# Designing a minibinder against a PaaI family thioesterase

The target is a PaaI family thioesterase from Gammaproteobacteria.

Target sequence: MAEPVDLSKLPRLTSRDAVGGELVSVDAEAGVVTACYRPPREFANPIGSLQGGYALAMLDDVSGSTTWFGGGGRPFTTAQISANFLKAVPMGEPLLGEGRVVHNGRRQSVVEAELRREKDGAVLVRATVTNVFLE

Starting binder: VSVSAEEAARALRRMAEKVPSRRKRRALLEAAESREYLERLLRNLSPRLLRAIRAMSRGELLVNDSSDARIANFVALRYFEYYLERKRRAAQ

In silico complex, binder last:
């Protein structure tokens, strides 16, 4: 049984800070991670929605955390992100990222990830992420 | 922040009073009856969410009053779903 993760002791990551992110729950045994994101206003597109590339950065962040904790901390690199943008991503309110390991193999991890509007939980972006372990 | 399983159970019951979905209400009430699940949930939450759970257990915070309360509710429901799925797989 995996040891519980002490979220208060996790190091700060500059890439997560850049998108205003914080991990709020980690279940390493189940391979499930939840994060909250508060992106800076500079990441809005001209219409006032979050620029899509920054949404992908959030999904890469939460899915990478999911592979890391769910896969026992083995180093890896992102091989693929496949995403569907289902709804506009609003600015000025918190976003929730969730990652769930759906395959944890010797050579790769596959994570299903979502970005949701925090206030009502609506799914905004859904992604499948493949991470390849470096050994 | 330290939160007991009894406090977590009360928080989940208070969430259940306020969520509009009958399915989600039933899930929260079922989760509140599982000490094993409650202890697992409490081990996996950040201090920020633990504070929200404690406040909700005391009636000081309603589920829709803050981002932290809504996130705690989301995590409780999603993790209970995963907890049940894992138990079913272990039984096969």
């Amino acid at each position: 049984m995996a040891e519980p993760v002490d979220l208060s002791k996790l190091p700060r990551l500059t890439s997560r800070d850049a998108v205003g992110g914080e991990l709020v729950s980690v279940d390493a045994e189940a391979g499930v991670v939840t994060a909250c994101y508060r992106p800076p206003r500079e990441f809005a597109n001209p219409i006032g929605s979050l620029q899509g590339g920054y949404a992908l950065a959030m999904l890469d962040d939460v899915s990478g955390s999911t592979t890391w904790f769910g896969g026992g901390g083995r180093p890896f690199t992102t091989a693929q992100i496949s995403a569907n943008f289902l709804k506009a991503v609003p600015m000025g309110e918190p976003l929730l990222g969730e990652g769930r390991v759906v395959h944890n193999g010797r050579r790769q991890s596959v994570v299903e990830a979502e970005l949701r509007r925090e206030k009502d939980g609506a799914v905004l972006v859904r992604a499948t992420v493949t991470n390849v372990f470096l050994e | 922040v330290s939160v007991s399983a009894e406090e977590a159970a009360r928080a989940l019951r208070r969430m259940a009073e306020k969520v509009p979905s009958r399915r989600k209400r039933r899930a929260l009430l079922e989760a509140a009856e599982s000490r094993e699940y409650l202890e697992r949930l409490l081990r996996n939450l950040s201090p920020r969410l633990l504070r929200a759970i404690r406040a909700m257990s005391r009636g000081e915070l309603l589920v829709n009053d803050s981002s932290d309360a809504r996130i705690a509710n989301f995590v409780a429901l999603r993790y209970f779903e995963y907890y049940l799925e894992r138990k079913r797989r272990a039984a096969q």

Every structure here is modelled, and every effect on binding is predicted rather than measured.

## Y37F

What would you expect from Y37F in the starting binder, our current lead? Expect much weaker binding.

Binder Y37, in helix 3, has no lasting contact with the target, yet removing its hydroxyl leaves no reliable binding pose. The contacts do not explain this.

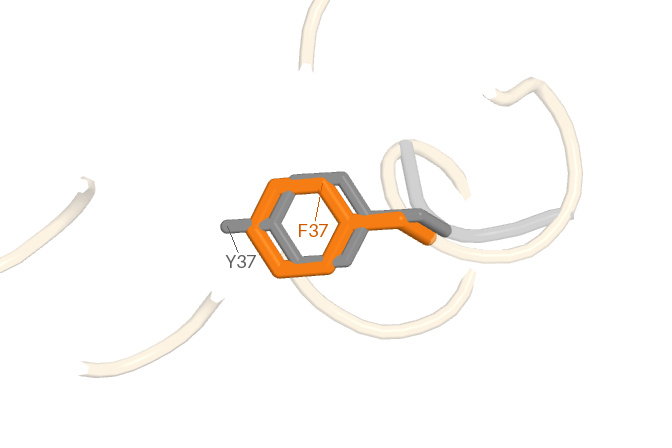
Y37F on the earlier design's pose, with the old side chain gray, the new one orange and no target residue (otherwise blue) near enough to draw. Dashes in these pictures mark polar contacts in a single prediction; a bond that most other predictions lack is treated as absent in the text.

## S46V, S67K, R70Y and Y79V

How would you tell a colleague this variant compares with the current lead? It is predicted to bind far more poorly.

In the lead, binder S46 sits against target L7 and V24, and binder S67 grazes target R38. Binder R70 forms a salt bridge with target E118, and binder Y79 rests on target D27. The variant has no dependable pose, and no single swap can be blamed.

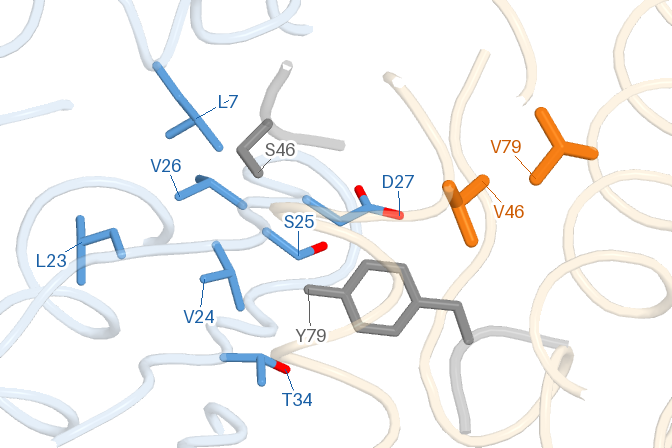
Y79V and S46V on the earlier pose, with target L7, V24, D27 and T34.

## S46T

Does S46T alone weaken or strengthen the grip? It greatly weakens the predicted grip.

The binder's loop residue S46 makes a backbone-to-backbone hydrogen bond with target V24. With threonine, no convincing pose emerges. Its extra methyl group may crowd a spot where the backbones must approach closely.

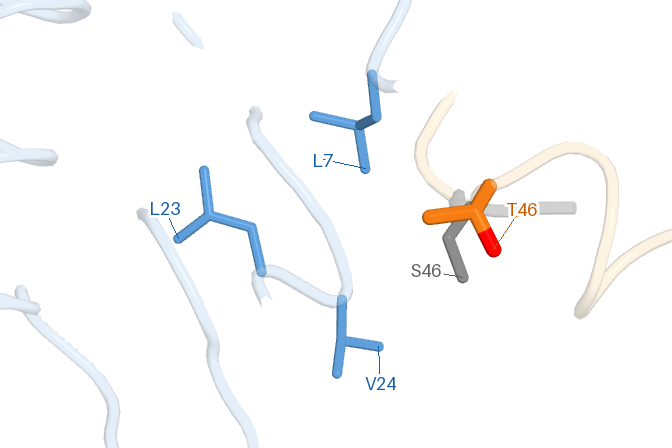
S46T with target L7, L23 and V24.

## I71K

How does predicted affinity respond to I71K? It holds about steady, and the swap is not kept.

Binder I71, in helix 5, lies against target C36, L96 and E118. Lysine preserves that packing and adds a salt bridge to E118, while binder F74 and Y79 gain contacts with target T34. The cost of partly burying a charge may cancel these gains.

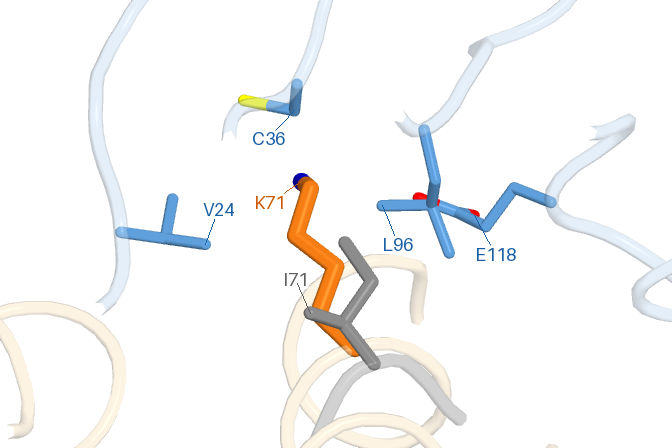
I71K with target V24, C36, L96 and E118.

## I71W

Compared with the current lead, does I71W improve binding? No, predicted binding declines sharply.

The target patch at C36, L96 and E118 accepts isoleucine or flexible lysine, but tryptophan leaves the binder's placement uncertain. Its rigid double ring is probably too bulky.

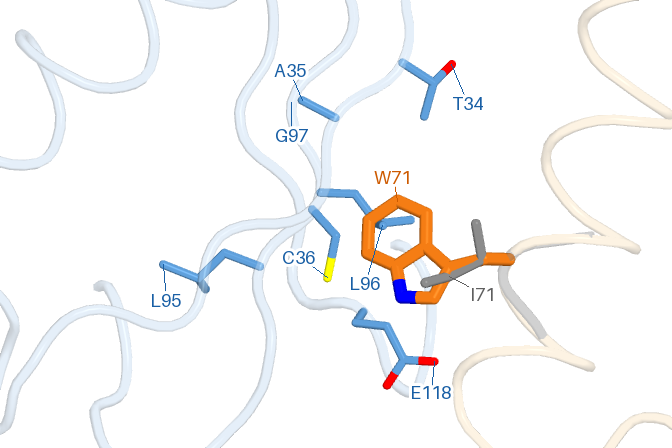
I71W on the earlier pose, with target T34, C36, L96 and E118.

## R70Q

What does R70Q do to binding? It weakens predicted binding.

Glutamine at this helix 5 position still leans on target E118 but cannot form arginine's salt bridge. Binder N44 also loses its backbone hydrogen bond to target S25. Since the packing survives, the positive charge seems to be what is missed.

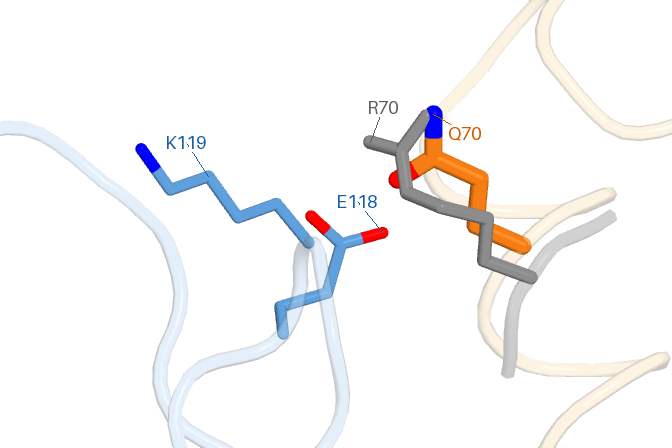
R70Q with target E118 and K119.

## R48Y

What would you expect if R48Y were applied? Expect a large loss of binding.

Binder R48, in helix 4, forms a salt bridge with target E22 while lying near the like-charged target R38. Tyrosine removes the charge, and no clear pose remains. The attraction plausibly matters more than the repulsion, though the ring may also fit badly.

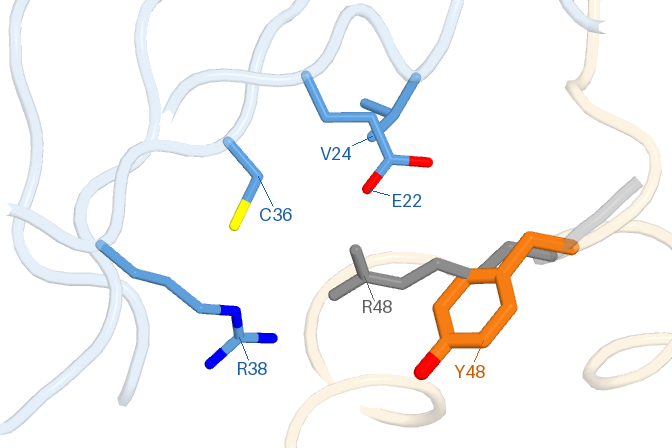
R48Y with target E22, V24, C36 and R38.

## F74D, R78E, E85K and R86E

If a colleague asks how these helix 5 swaps fare, what is your answer? Predicted binding is far poorer.

In the lead, binder F74 covers target L96 and R116, and binder R78 pairs with target E98. Binder E85 and R86 lie by target R100 and A30, respectively. The variant finds no settled pose. Carboxylates beside the target's nonpolar L96 and acidic E98 look unfavorable, but their effects are not isolated.

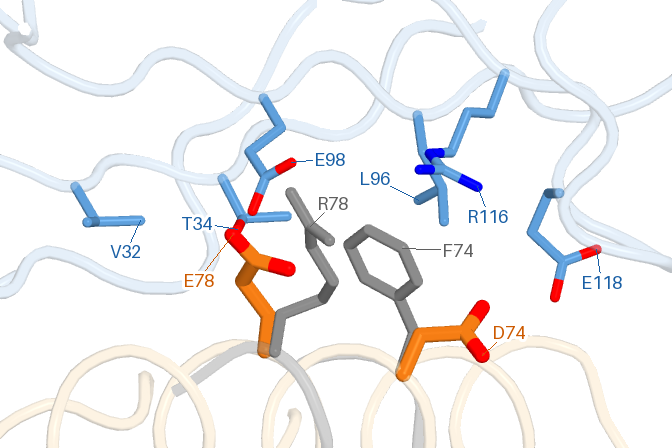
R78E and F74D on the earlier pose, with target L96, E98 and R116.

## L45K, R70H, F74M and R78L

Do these swaps loosen or tighten the grip? They loosen the modelled grip severely.

Binder loop residue L45 only brushes the target, whereas binder R70, F74 and R78 engage target E118, L96 and E98, respectively. No trustworthy pose survives. Losing the salt-bridging arginines is one possible cause among several.

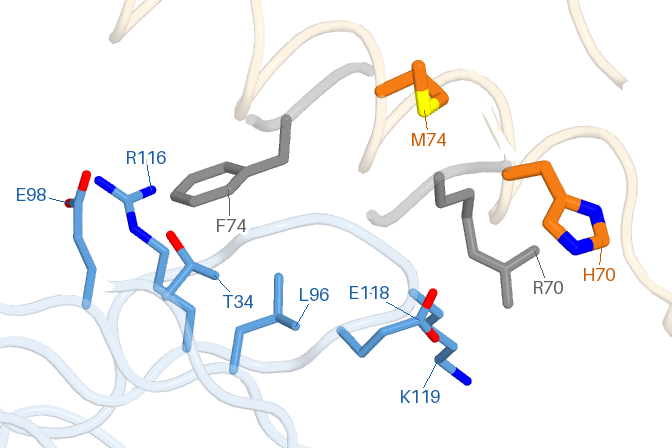
R70H and F74M on the earlier pose, with target L96, R116 and E118.

## R40P, N44H, L45F and R48V

How would you describe this variant's predicted affinity? It falls steeply.

In the lead's helix 3, R40 pairs with target D27 and E29, while binder N44 hydrogen-bonds along target S25, V26 and D27. The variant cannot be placed reliably. Proline may distort the helix, histidine may spoil those bonds, and valine cannot replace binder R48's salt bridge.

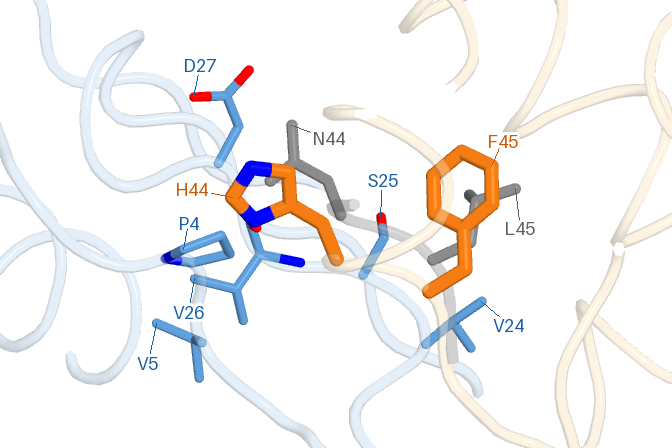
N44H and L45F with target P4, V24, S25, V26 and D27.

## S66R, R70P, Y82F and E85D

Does this variant improve on the current lead? No, computed binding is far worse, with no well-defined pose.

Binder S66, in a loop, and E85 have little or no target contact. Binder Y82 nestles against target V32, E98 and R100 and hydrogen-bonds to E98. Phenylalanine lacks its hydroxyl, while R70P removes a charge and may disturb helix 5. Either could contribute.

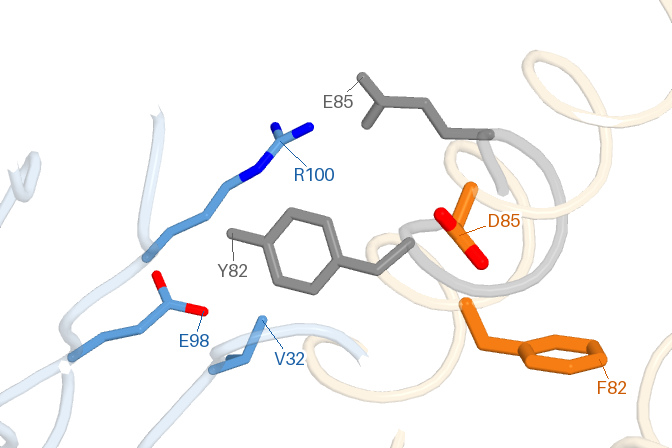
Y82F and E85D on the earlier pose, with target V32, E98 and R100.

## V75F

What does V75F do to binding? It weakens predicted binding drastically.

Binder V75, in helix 5, sits against T34 on a target strand. With phenylalanine the pose becomes uncertain, suggesting too little room between helix and strand for a ring.

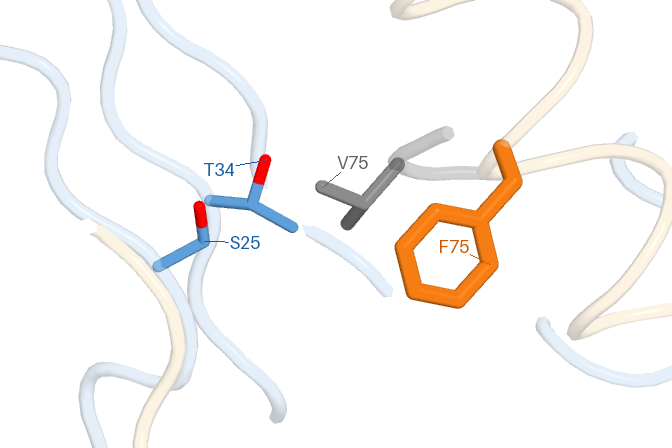
V75F on the earlier pose, with target S25 and T34.

## S67D

What would you expect from S67D? Expect binding to be far weaker.

Binder S67, early in helix 5, only skims target R38, P94 and E118, yet aspartate leaves no credible pose. Repulsion from E118 may outweigh any attraction to R38.

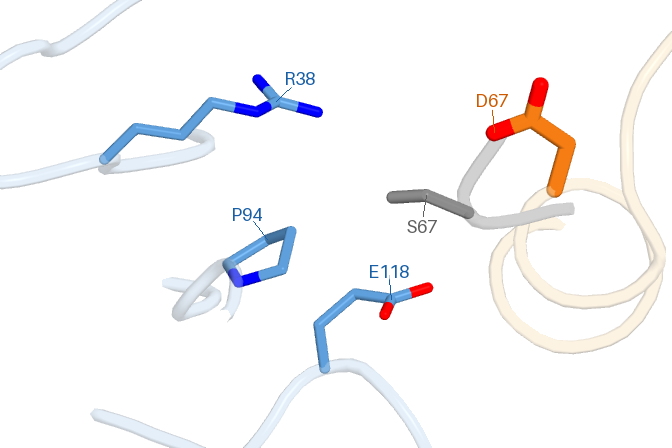
S67D on the earlier pose, with target R38, P94 and E118.

## L45D, R48E, E85D and R86K

What opinion would you give a colleague on this variant? It is predicted to bind much more poorly than the current lead.

R48E puts a negative charge where the binder had paired with target E22, and L45D puts another near the target's nonpolar L7 and V24. Both could help explain the lack of a firm pose, though the milder helix 5 swaps cannot be excluded.

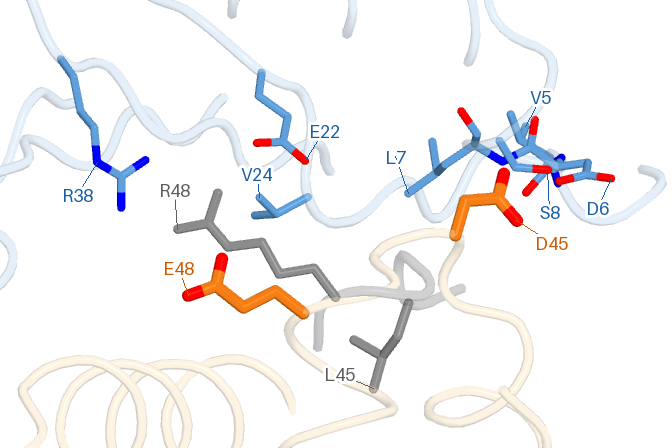
R48E and L45D on the earlier pose, with target L7, E22, V24 and R38.

## R40P, S46D, R70K and E85Q

Is the grip stronger or weaker with these swaps? The predicted grip is much weaker, and the pose is unresolved.

R70K keeps its charge and E85Q alters a marginal contact. R40P, however, gives up salt bridges to target D27 and E29, and S46D brings a charge against target L7 and V24. These are the likelier causes, although neither is tested alone.

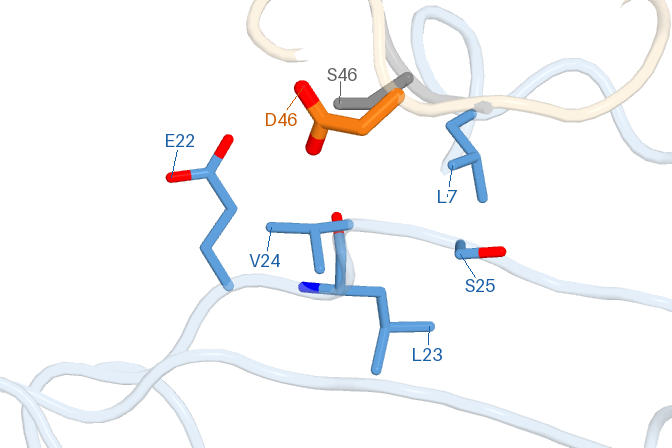
S46D on the earlier pose, with target L7, E22 and V24.

## R48V, F74I, R78V and Y82R

What change in predicted affinity follows these swaps? It drops a long way.

Valines cannot reproduce the binder's salt bridges to target E22 and E98, and the aromatic rings that met target L96 and V32 are gone. The combined loss probably explains why no convincing complex appears.

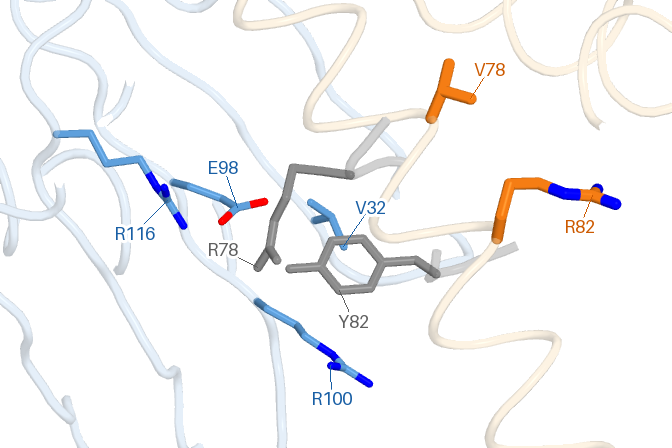
Y82R and R78V on the earlier pose, with target V32, E98, R100 and R116.

## N73L

Compared with the current lead, still the starting binder, does N73L improve binding? Yes, predicted binding improves, and this variant becomes the current lead.

Neither asparagine nor leucine at this helix 5 position keeps a contact with the target, but binder Y79 gains a hydrogen bond to target T34. Leucine favors helices more than asparagine does, so it may steady the helix that presents the binding residues.

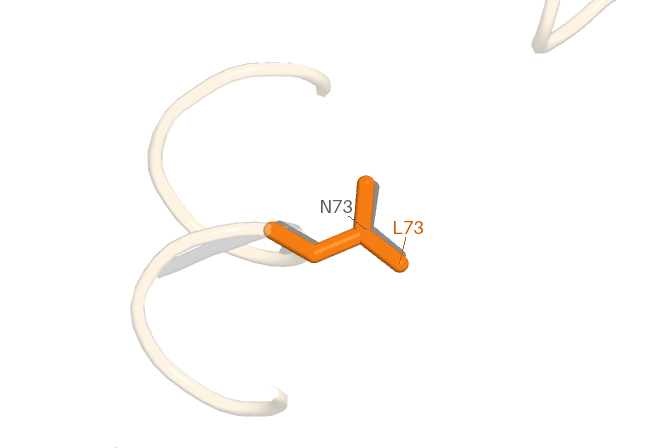
N73L, with no target residue near enough to draw.

## E33G, S34D, L62D and Y79R

What do these swaps, added to N73L, do to binding? They strengthen predicted binding, and all are kept.

Binder position 33, in helix 2, and loop positions 34 and 62 have no persistent target contact before or after. Binder R79 retains tyrosine's hydrogen bonds to target S25 and T34 and its packing against V32, but no longer packs against S25 or D27. Next door, binder R78 gains a salt bridge with target E114. The flexible arginine may let helix 5 settle differently, but no swap can be credited alone.

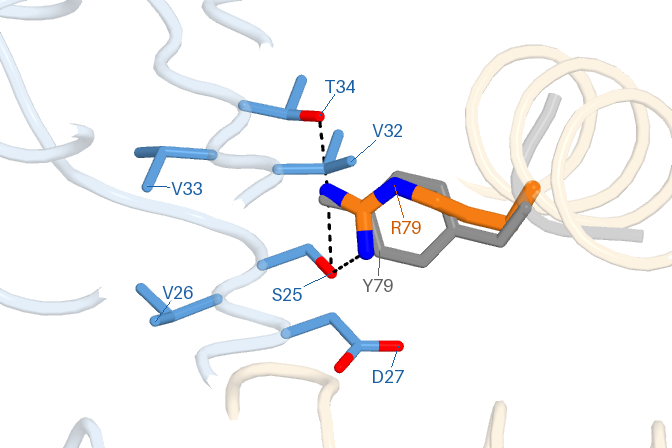
Y79R with target S25, D27, V32 and T34.

## What this target wants from a binder

The best design carries E33G, S34D, L62D, N73L and Y79R. Its interface is modelled with confidence, and it is predicted to bind far better than the start.

Final binder: VSVSAEEAARALRRMAEKVPSRRKRRALLEAAGDREYLERLLRNLSPRLLRAIRAMSRGELDVNDSSDARIALFVALRRFEYYLERKRRAAQ

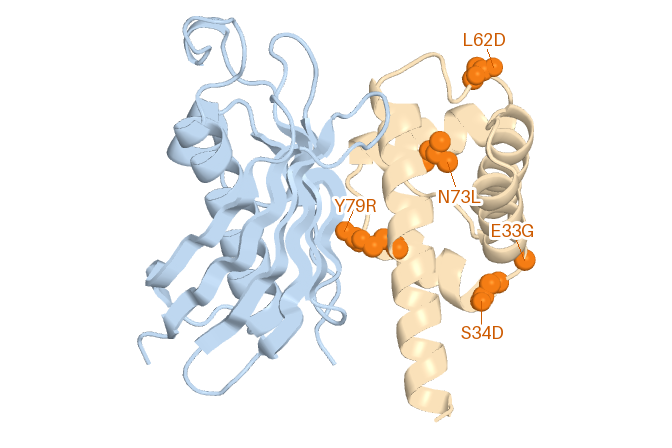
The final complex, with the target pale blue, the binder pale orange and side chains that differ from the start as orange spheres.

The predictions favor close backbone pairing with the target strand from V24 to V26, supplied by binder N44 and a small serine at 46. They also favor arginines facing the target's acids: binder R40, R48 and R70 meet target E29, E22 and E118, respectively, and binder R78 meets target E98 and E114.

Along helix 5, the favored binder has isoleucine at 71 (lysine does about as well) and phenylalanine at 74 over target L96, and a compact valine at 75 against target T34. Side chains that both pack and hydrogen-bond occupy 79 and 82, and leucine suits 73, away from the interface. The evidence is firmest at binder positions 46, 48, 70, 71, 73 and 75, where swaps are tested alone.

The predictions argue against added bulk at binder position 46, large rings at 71 or 75, aspartate at 67 and removal of the salt-bridging arginines. They also favor keeping binder Y37, a reminder that a residue without lasting target contact is not necessarily free to change.